# Fitting a nanobody to the helical face of a Fic family toxin

The surface in question was built mostly from helices, with short loops at its margins. It offered leucines, valines and exposed tryptophans, interrupted by an arginine and several acidic side chains. It belonged to the toxin component of a Streptomyces Fic family toxin-antitoxin system, and the binder covering it was a 119-residue nanobody.

Target sequence, possibly one domain of the toxin: MTAQNLLALAGELPGDPACEDLSKLDAVLARPCARYLGREVCGTDWLKAAAMLETAVRLRPLEKHNDLFAWVIARVFLDMNGHWLDAPPEAALDLVSDSRHGRVTVPQIAARLRKWAAG

Starting nanobody: EVQLQESGGGLVQAGGSLRLSCAASGRTFSILFVGWFRQAPGKEREFVAEIILIFGSTYYADSVKGRFTISRDNAKNTVYLQMNSLKPEDTAVYYCAAHLVDGFGYSYWGQGTQVTVSS

Structure prediction before any mutation:
């Protein structure tokens, strides 16, 4: 997943919201690649998707619709890595809202995403 | 609102082919993902294939990889499922579904088209 992919996704959101600080998109993209003392911090695709979702919903890189953006980023990342989610729309909204308000940690976000894996 | 109409189902002998169509109307420019699902009698609905419209990326259930191909024709607002080398196990009602850019999951579903594969 690239910055160009994120900008293309943002352009599909209602009103084509602006991203005035591209460094926030770089921060989202850095989360799945993060390493500490030579070790990978996010060891699964689920942790990587959760970290990207949490970072996007907290940093709010767009002028609006950051909750939708965070969800779509995670959803597309998982699809590109061979996973798809069968999440009820209301449950997906609740997860994003909980993430925005700091009520769930990255591992907890990953666990909810994993629960919706089809297959 | 989005409305989806499946077509192209029918009876076919094992080893044969069918092409399903999913015609979309309404807010079709808001569709981000289109998926095909199927449900055999007495079984749970299962994922078959998905296309991410903005990227053209496709994803398939393992049971259909190499045999089924999802594609689109944006000029007609139609997504196709080309089904080759059909097996009796592929017998099911096939549904298309849409995940919109302003939603958090597959919220719009067609009514289904029956596919029956005889030995």
């Amino acid at each position: 997943m690239t910055a160009q992919n994120l900008l293309a996704l943002a352009g599909e959101l209602p009103g084509d919201p602006a991203c005035e600080d591209l460094s926030k998109l770089d921060a989202v993209l850095a989360r799945p690649c993060a390493r500490y003392l030579g070790r990978e911090v996010c060891g699964t695709d689920w942790l990587k998707a959760a970290a990207m979702l949490e970072t996007a919903v907290r940093l709010r890189p767009l002028e609006k619709h950051n909750d939708l953006f965070a969800w779509v980023i995670a959803r597309v990342f998982l699809d590109m890595n061979g996973h798809w989610l069968d999440a009820p729309p209301e449950a997906a909204l609740d997860l994003v809202s909980d993430s925005r308000h700091g009520r769930v940690t990255v591992p907890q976000i990953a666990a909810r995403l994993r629960k919706w894996a089809a297959g | 609102e989005v409305q989806l109409q499946e077509s192209g189902g029918g009876l076919v002998q094992a080893g044969g082919s069918l092409r399903l169509s999913c015609a979309a109307s309404g807010r079709t420019f808001s569709i981000l993902f289109v998926g095909w699902f199927r449900q055999a009698p007495g079984k749970e609905r299962e994922f078959v294939a998905e296309i991410i419209l903005i990227f053209g990326s496709t994803y398939y259930a393992d049971s259909v990889k190499g045999r089924f191909t999802i594609s689109r024709d944006n000029a007609k607002n139609t997504v196709y499922l080309q089904m080759n080398s059909l097996k009796p196990e592929d017998t099911a009602v096939y549904y298309c579904a849409a995940h919109l850019v302003d939603g958090f999951g597959y919220s719009y579903w067609g009514q289904g088209t029956q596919v029956t594969v005889s030995s």

All structures here were computed, and so was every verdict on whether a mutation strengthened, weakened or maintained binding; nothing was measured. In each round, a script made one mutation in the parent, the best design up to that point. Residues are numbered sequentially along each chain, not by an antibody scheme.

## Round 1: p.His99Trp

His99, in the nanobody's CDR3 loop, made a hydrogen bond to the target's Trp71. Replacing it with tryptophan was predicted to boost binding greatly, and the variant became the parent. The hydrogen bond was gone, but the new ring lay against both Trp71 and Arg75 of the target. A broad aromatic surface probably suited these neighbors, since tryptophan pairs well with other rings and with arginine's flat, charged tip.

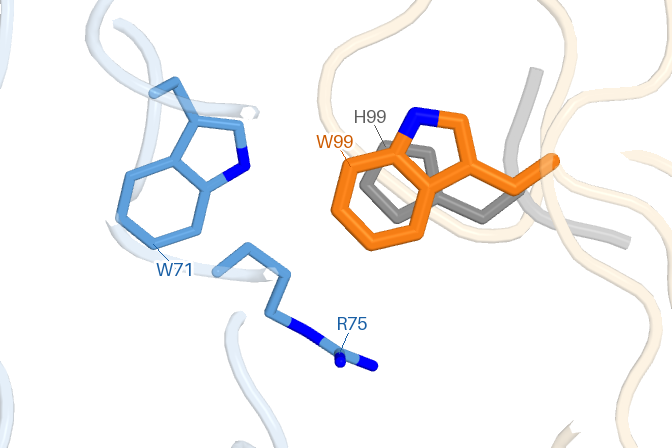
Close-up of p.His99Trp, with the old side chain in gray, the new one in orange, and target residues Trp71 and Arg75 in blue. Dashes in these pictures mark polar contacts in a single prediction; some don't hold up in repeat predictions, and the text doesn't count them.

## Round 2: p.Gly103Glu

Gly103 of CDR3 only grazed the target's Leu68. Glutamate here was predicted to diminish binding, so the parent stayed. The new residue also just grazed Leu68, while the binder's Asp102 and Phe104 regained contacts lost in the previous round. Those changes did not explain the decline; perhaps the loop needed glycine's flexibility.

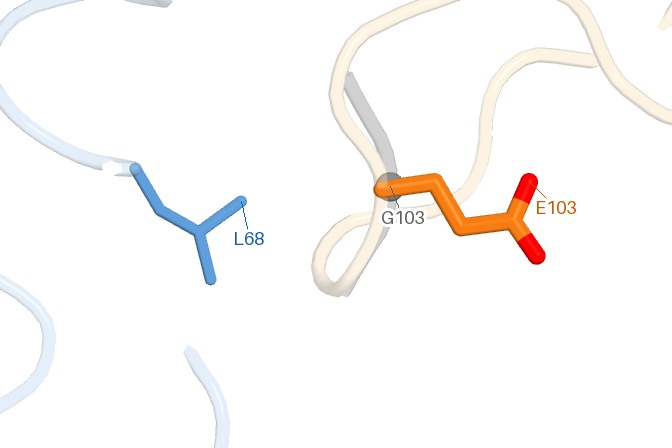
The p.Gly103Glu mutation beside target Leu68.

## Round 3: p.Phe55Trp

In CDR2, Phe55 rested against the target's Asn5, Ala8, Leu9, Val76 and Met80. The change to tryptophan was predicted to be damaging and was dropped. Trp55 retained only Asn5 and Val76, and the binder's Glu50 lost a hydrogen bond to target Trp84. The fused rings may have been too wide to settle into this spot.

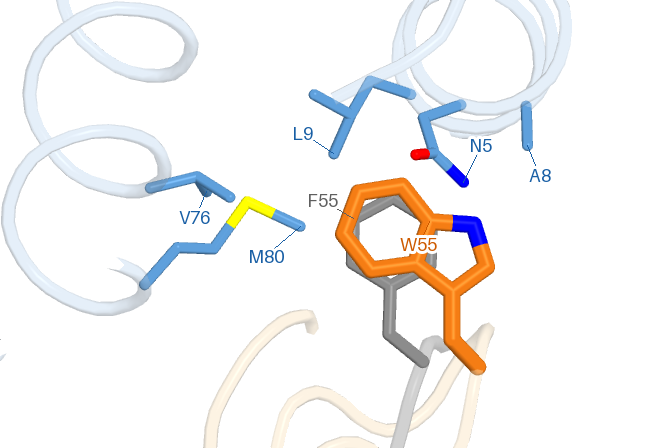
The p.Phe55Trp mutation among target Asn5, Ala8, Leu9, Val76 and Met80.

## Round 4: p.Phe29Arg

Phe29, in CDR1, had only marginal contact with the target's Glu12. Arginine was predicted to diminish binding and was not kept. It formed no salt bridge with the glutamate, and the binder's Leu32 and Phe55 slipped away from target Glu12 and Ala8, respectively. Phenylalanine at this position often supports CDR1 from within, so the cost may have been indirect.

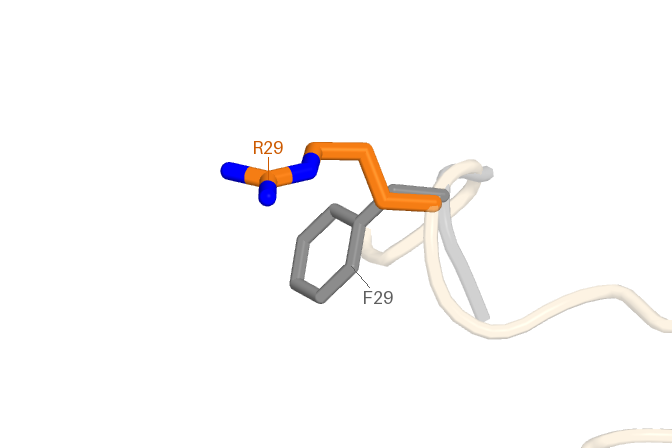
The p.Phe29Arg mutation, with no target residue near enough to be drawn.

## Round 5: p.Ile52Pro

Ile52 of CDR2 sat against the target's Val76 and Asp79. With proline in its place, binding was predicted to diminish sharply, and the parent stood. Pro52 had no lasting contact with the target. Losing isoleucine's nonpolar reach was a likely cause, possibly compounded by proline's constraint on the backbone.

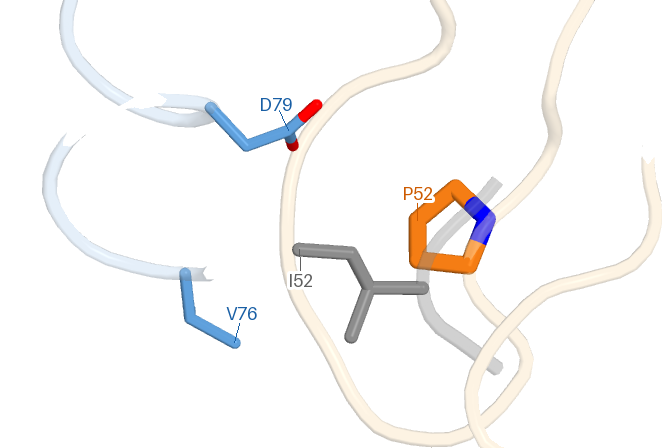
The p.Ile52Pro mutation facing target Val76 and Asp79.

## Round 6: p.Ser107Met

Ser107, at the end of CDR3, brushed the target's Pro89. Methionine was predicted to be highly damaging and was discarded. The variant could not be placed on the target with confidence, so there were no reliable contacts to explain the loss.

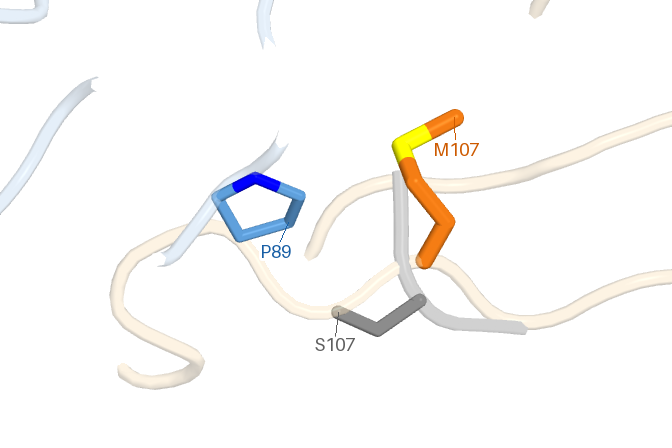
The p.Ser107Met variant laid onto the parent's pose, near target Pro89.

## Round 7: p.Ile52Thr

This round exchanged the binder's Ile52, still against target Val76 and Asp79, for threonine. A large loss of binding was predicted, so isoleucine remained. Thr52 made a hydrogen bond to Asp79 but gave up Val76, and the binder's Phe55 lost target Met80. The polar bond apparently could not replace the hydrophobic fit.

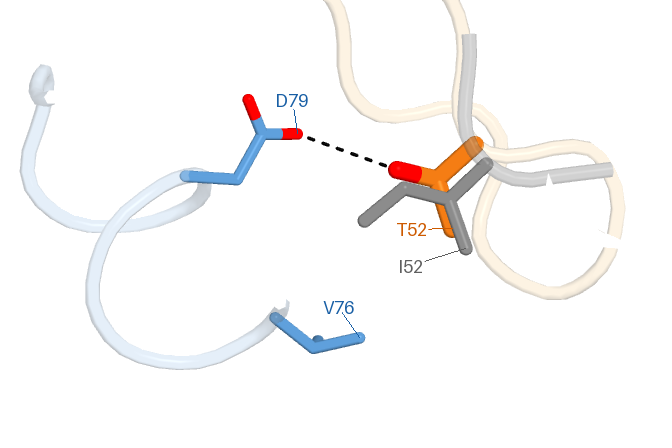
The p.Ile52Thr mutation with target Val76 and Asp79.

## Round 8: p.Gly105Asp

Gly105 in CDR3 made slight contact with the target's Pro89. Aspartate was predicted to diminish binding severely and was rejected. Asp105 did lie more fully against Pro89, so contact alone did not account for the result. A charge pressed against a nonpolar ring may have been costly, as may stiffening the backbone beside the binder's Phe104.

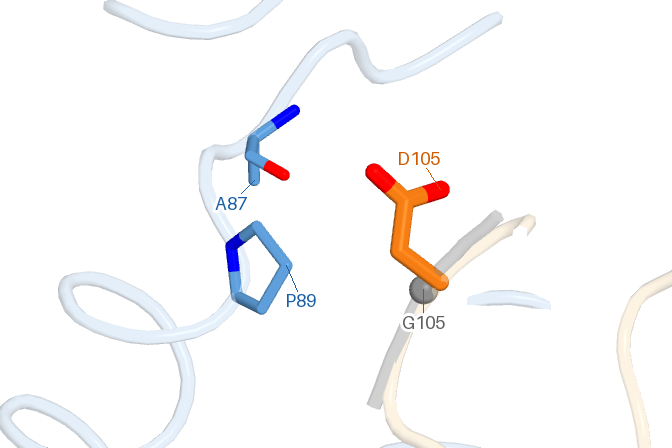
The p.Gly105Asp mutation near target Ala87 and Pro89.

## Round 9: p.Phe33Asp

Phe33 of CDR1 leaned on the target's Val76. Substituting aspartate was predicted to be very damaging, leaving the parent unchanged. No trustworthy binding arrangement emerged. One plausible reading was that removing the ring left a gap in the middle of the interface.

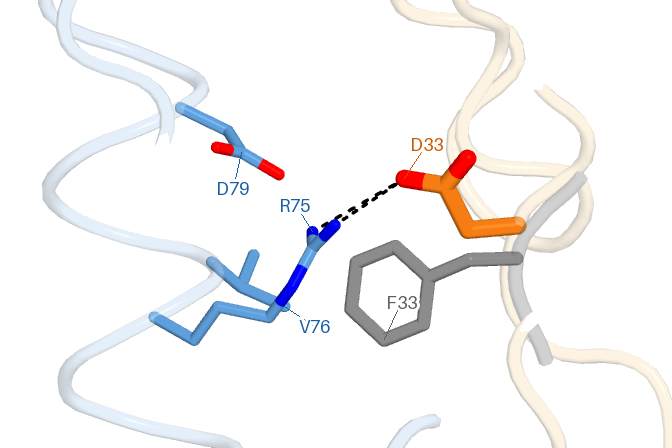
The p.Phe33Asp mutation with target Arg75, Val76 and Asp79.

## Round 10: p.Ile52Val

Valine is one carbon smaller than the binder's Ile52, which contacted target Val76 and Asp79. The swap was predicted to diminish binding greatly and was not carried forward. Val52 scarcely reached Asp79 and missed Val76, while the binder's Phe55 lost target Ala8. Proline, threonine and valine had all lost Val76, suggesting that the position needed isoleucine's length as well as its hydrophobicity.

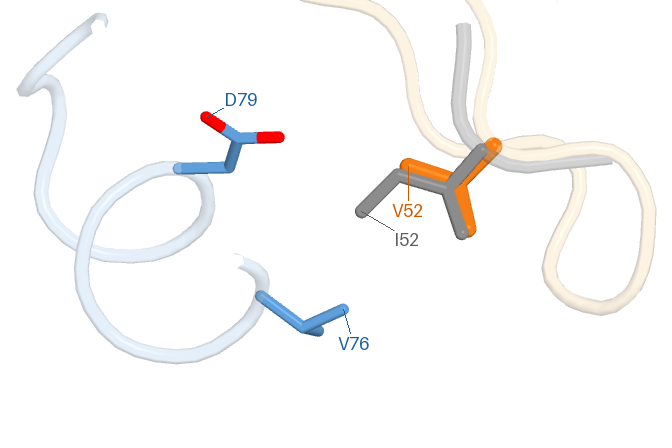
The p.Ile52Val mutation opposite target Val76 and Asp79.

## Round 11: p.Tyr59Arg

Tyr59 of CDR2 lay along the target's Gly82, His83 and Trp84, with a hydrogen bond to the Gly82 backbone. Arginine was predicted to be strongly damaging, and tyrosine stayed. Arg59 kept that bond and added a salt bridge to target Asp79, but left His83 and Trp84. The binder's Glu50 also lost its bond to Trp84, and its Phe55 lost Met80. Ring contact with this target loop seemed to be worth more than the charge pair.

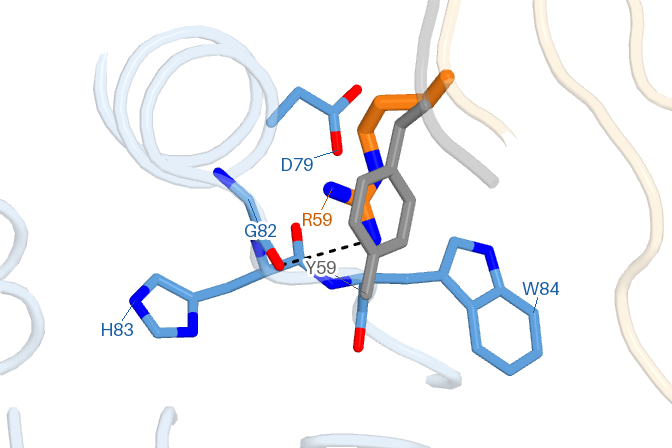
The p.Tyr59Arg mutation alongside target Asp79, Gly82, His83 and Trp84.

## Round 12: p.Ser57Tyr

Ser57, also in CDR2, had no consistent contact with the target. Tyrosine was predicted to be advantageous, and this variant, which retained Trp99, became the parent. Tyr57 settled against the target's Asp79 and Met80 and made a hydrogen bond to the Asp79 backbone. It probably helped by spanning a distance serine could not, bringing both a ring and a hydroxyl to the helix end.

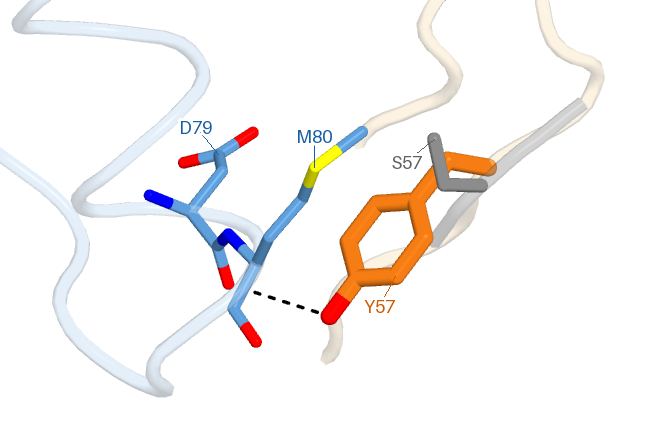
The p.Ser57Tyr mutation with target Asp79 and Met80.

## Round 13: p.Phe33Thr

In this parent, the binder's Phe33 only lightly touched target Arg75, Val76 and Asp79. Threonine was predicted to diminish binding drastically and was set aside. As with aspartate, the complex could not be modelled confidently. Since a neutral replacement also fared badly, the missing ring looked a likelier cause than charge; it may have braced the surrounding binder side chains.

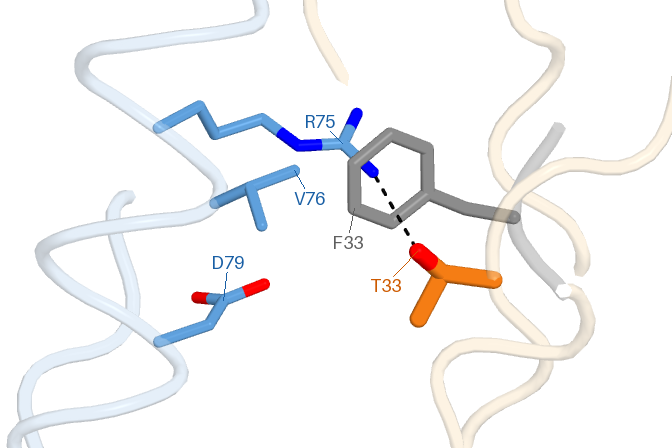
The p.Phe33Thr mutation near target Arg75, Val76 and Asp79.

## Round 14: p.Phe55Tyr

The binder's Phe55 now contacted target Asn5, Ala8, Leu9 and Met80. Adding a hydroxyl to make tyrosine was predicted to boost binding, and the mutation joined Trp99 and Tyr57 in a new parent. Tyr55 formed a hydrogen bond to the Asn5 backbone and lay against Asn5, Val76 and Met80. Like tryptophan, it gave up Ala8 and Leu9, and the binder's Ile54 lost Ala8 too. Unlike tryptophan, it kept Met80 and gained a polar anchor, which may explain the difference.

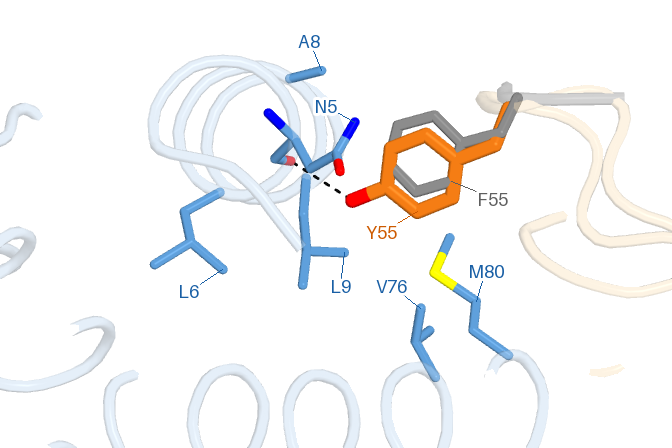
The p.Phe55Tyr mutation among target Asn5, Leu6, Ala8, Leu9, Val76 and Met80.

## Round 15: p.Tyr57Lys

The binder's Tyr57 covered target Asp79 and Met80 and bonded to the Asp79 backbone. Lysine was predicted to be severely damaging, so the parent was retained. Lys57 merely skimmed Met80 and formed no salt bridge with Asp79. A long, flexible side chain apparently could not stand in for the ring and its hydroxyl.

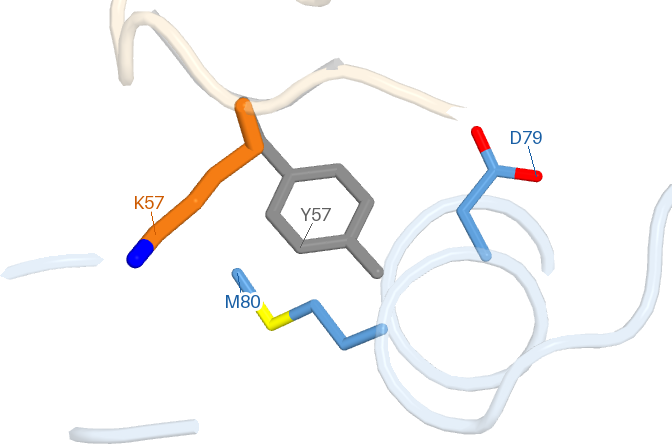
The p.Tyr57Lys mutation beside target Asp79 and Met80.

## Round 16: p.Tyr106Val

Tyr106 of CDR3 had glancing contacts with the target's Arg75, Trp84 and Pro89. Valine was predicted to diminish binding heavily and was not adopted. The variant yielded no dependable placement on the target. The tyrosine's light contacts did not explain so large an effect, though its ring may have held CDR3 in shape.

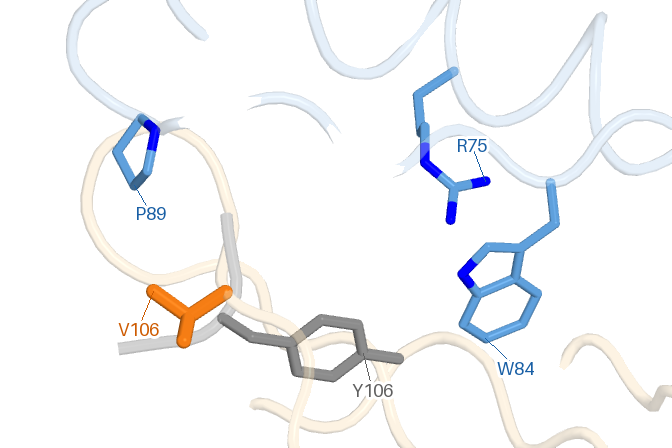
The p.Tyr106Val mutation with target Arg75, Trp84 and Pro89.

## The resulting design

The best design came from round 14 and carried p.His99Trp, p.Ser57Tyr and p.Phe55Tyr. It was predicted to bind far better than the starting nanobody, and its interface was modelled with confidence.

Final nanobody: EVQLQESGGGLVQAGGSLRLSCAASGRTFSILFVGWFRQAPGKEREFVAEIILIYGYTYYADSVKGRFTISRDNAKNTVYLQMNSLKPEDTAVYYCAAWLVDGFGYSYWGQGTQVTVSS

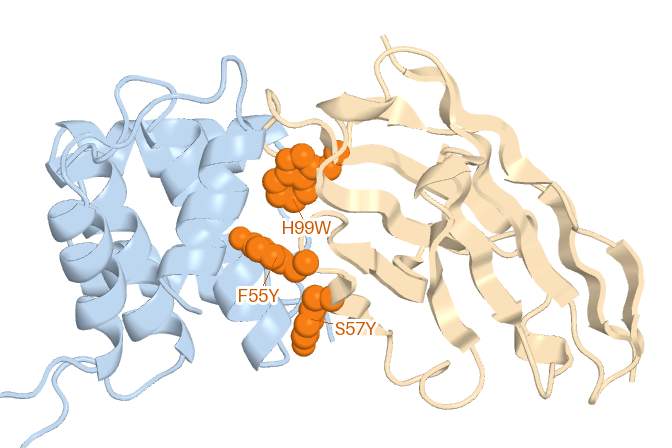
The whole final complex, with the target in pale blue, the binder in pale orange, and side chains that differ from the start as orange spheres.

## What this target wants from a binder

The predictions favored aromatic side chains across this surface. In CDR3, that meant Trp99 against the target's Trp71 and Arg75. The binder's Phe104, never mutated, also had extensive contacts, lying among target Asp67, Leu68, Trp71, Pro89, Ala92, Leu93 and Val96.

In CDR2, they favored tyrosines at 55, 57 and 59, each combining ring contact with a hydrogen bond to the target backbone, at Asn5, Asp79 and Gly82 respectively. Position 52 did best with isoleucine, long enough to reach target Val76. Among the untested binder residues, Glu50 paired with target Arg75 despite sitting near the like-charged Asp79, framework Phe37 and Phe47 met Trp84, and Leu32 and Ile54 covered Leu9.

The predictions also favored keeping binder residues whose contacts looked modest: the rings at 29, 33 and 106, the glycines at 103 and 105, and Ser107. They argued against shortening position 52, widening position 55 to tryptophan, and trading rings for charges. Every charged residue introduced was predicted to diminish binding, even the one that formed a salt bridge.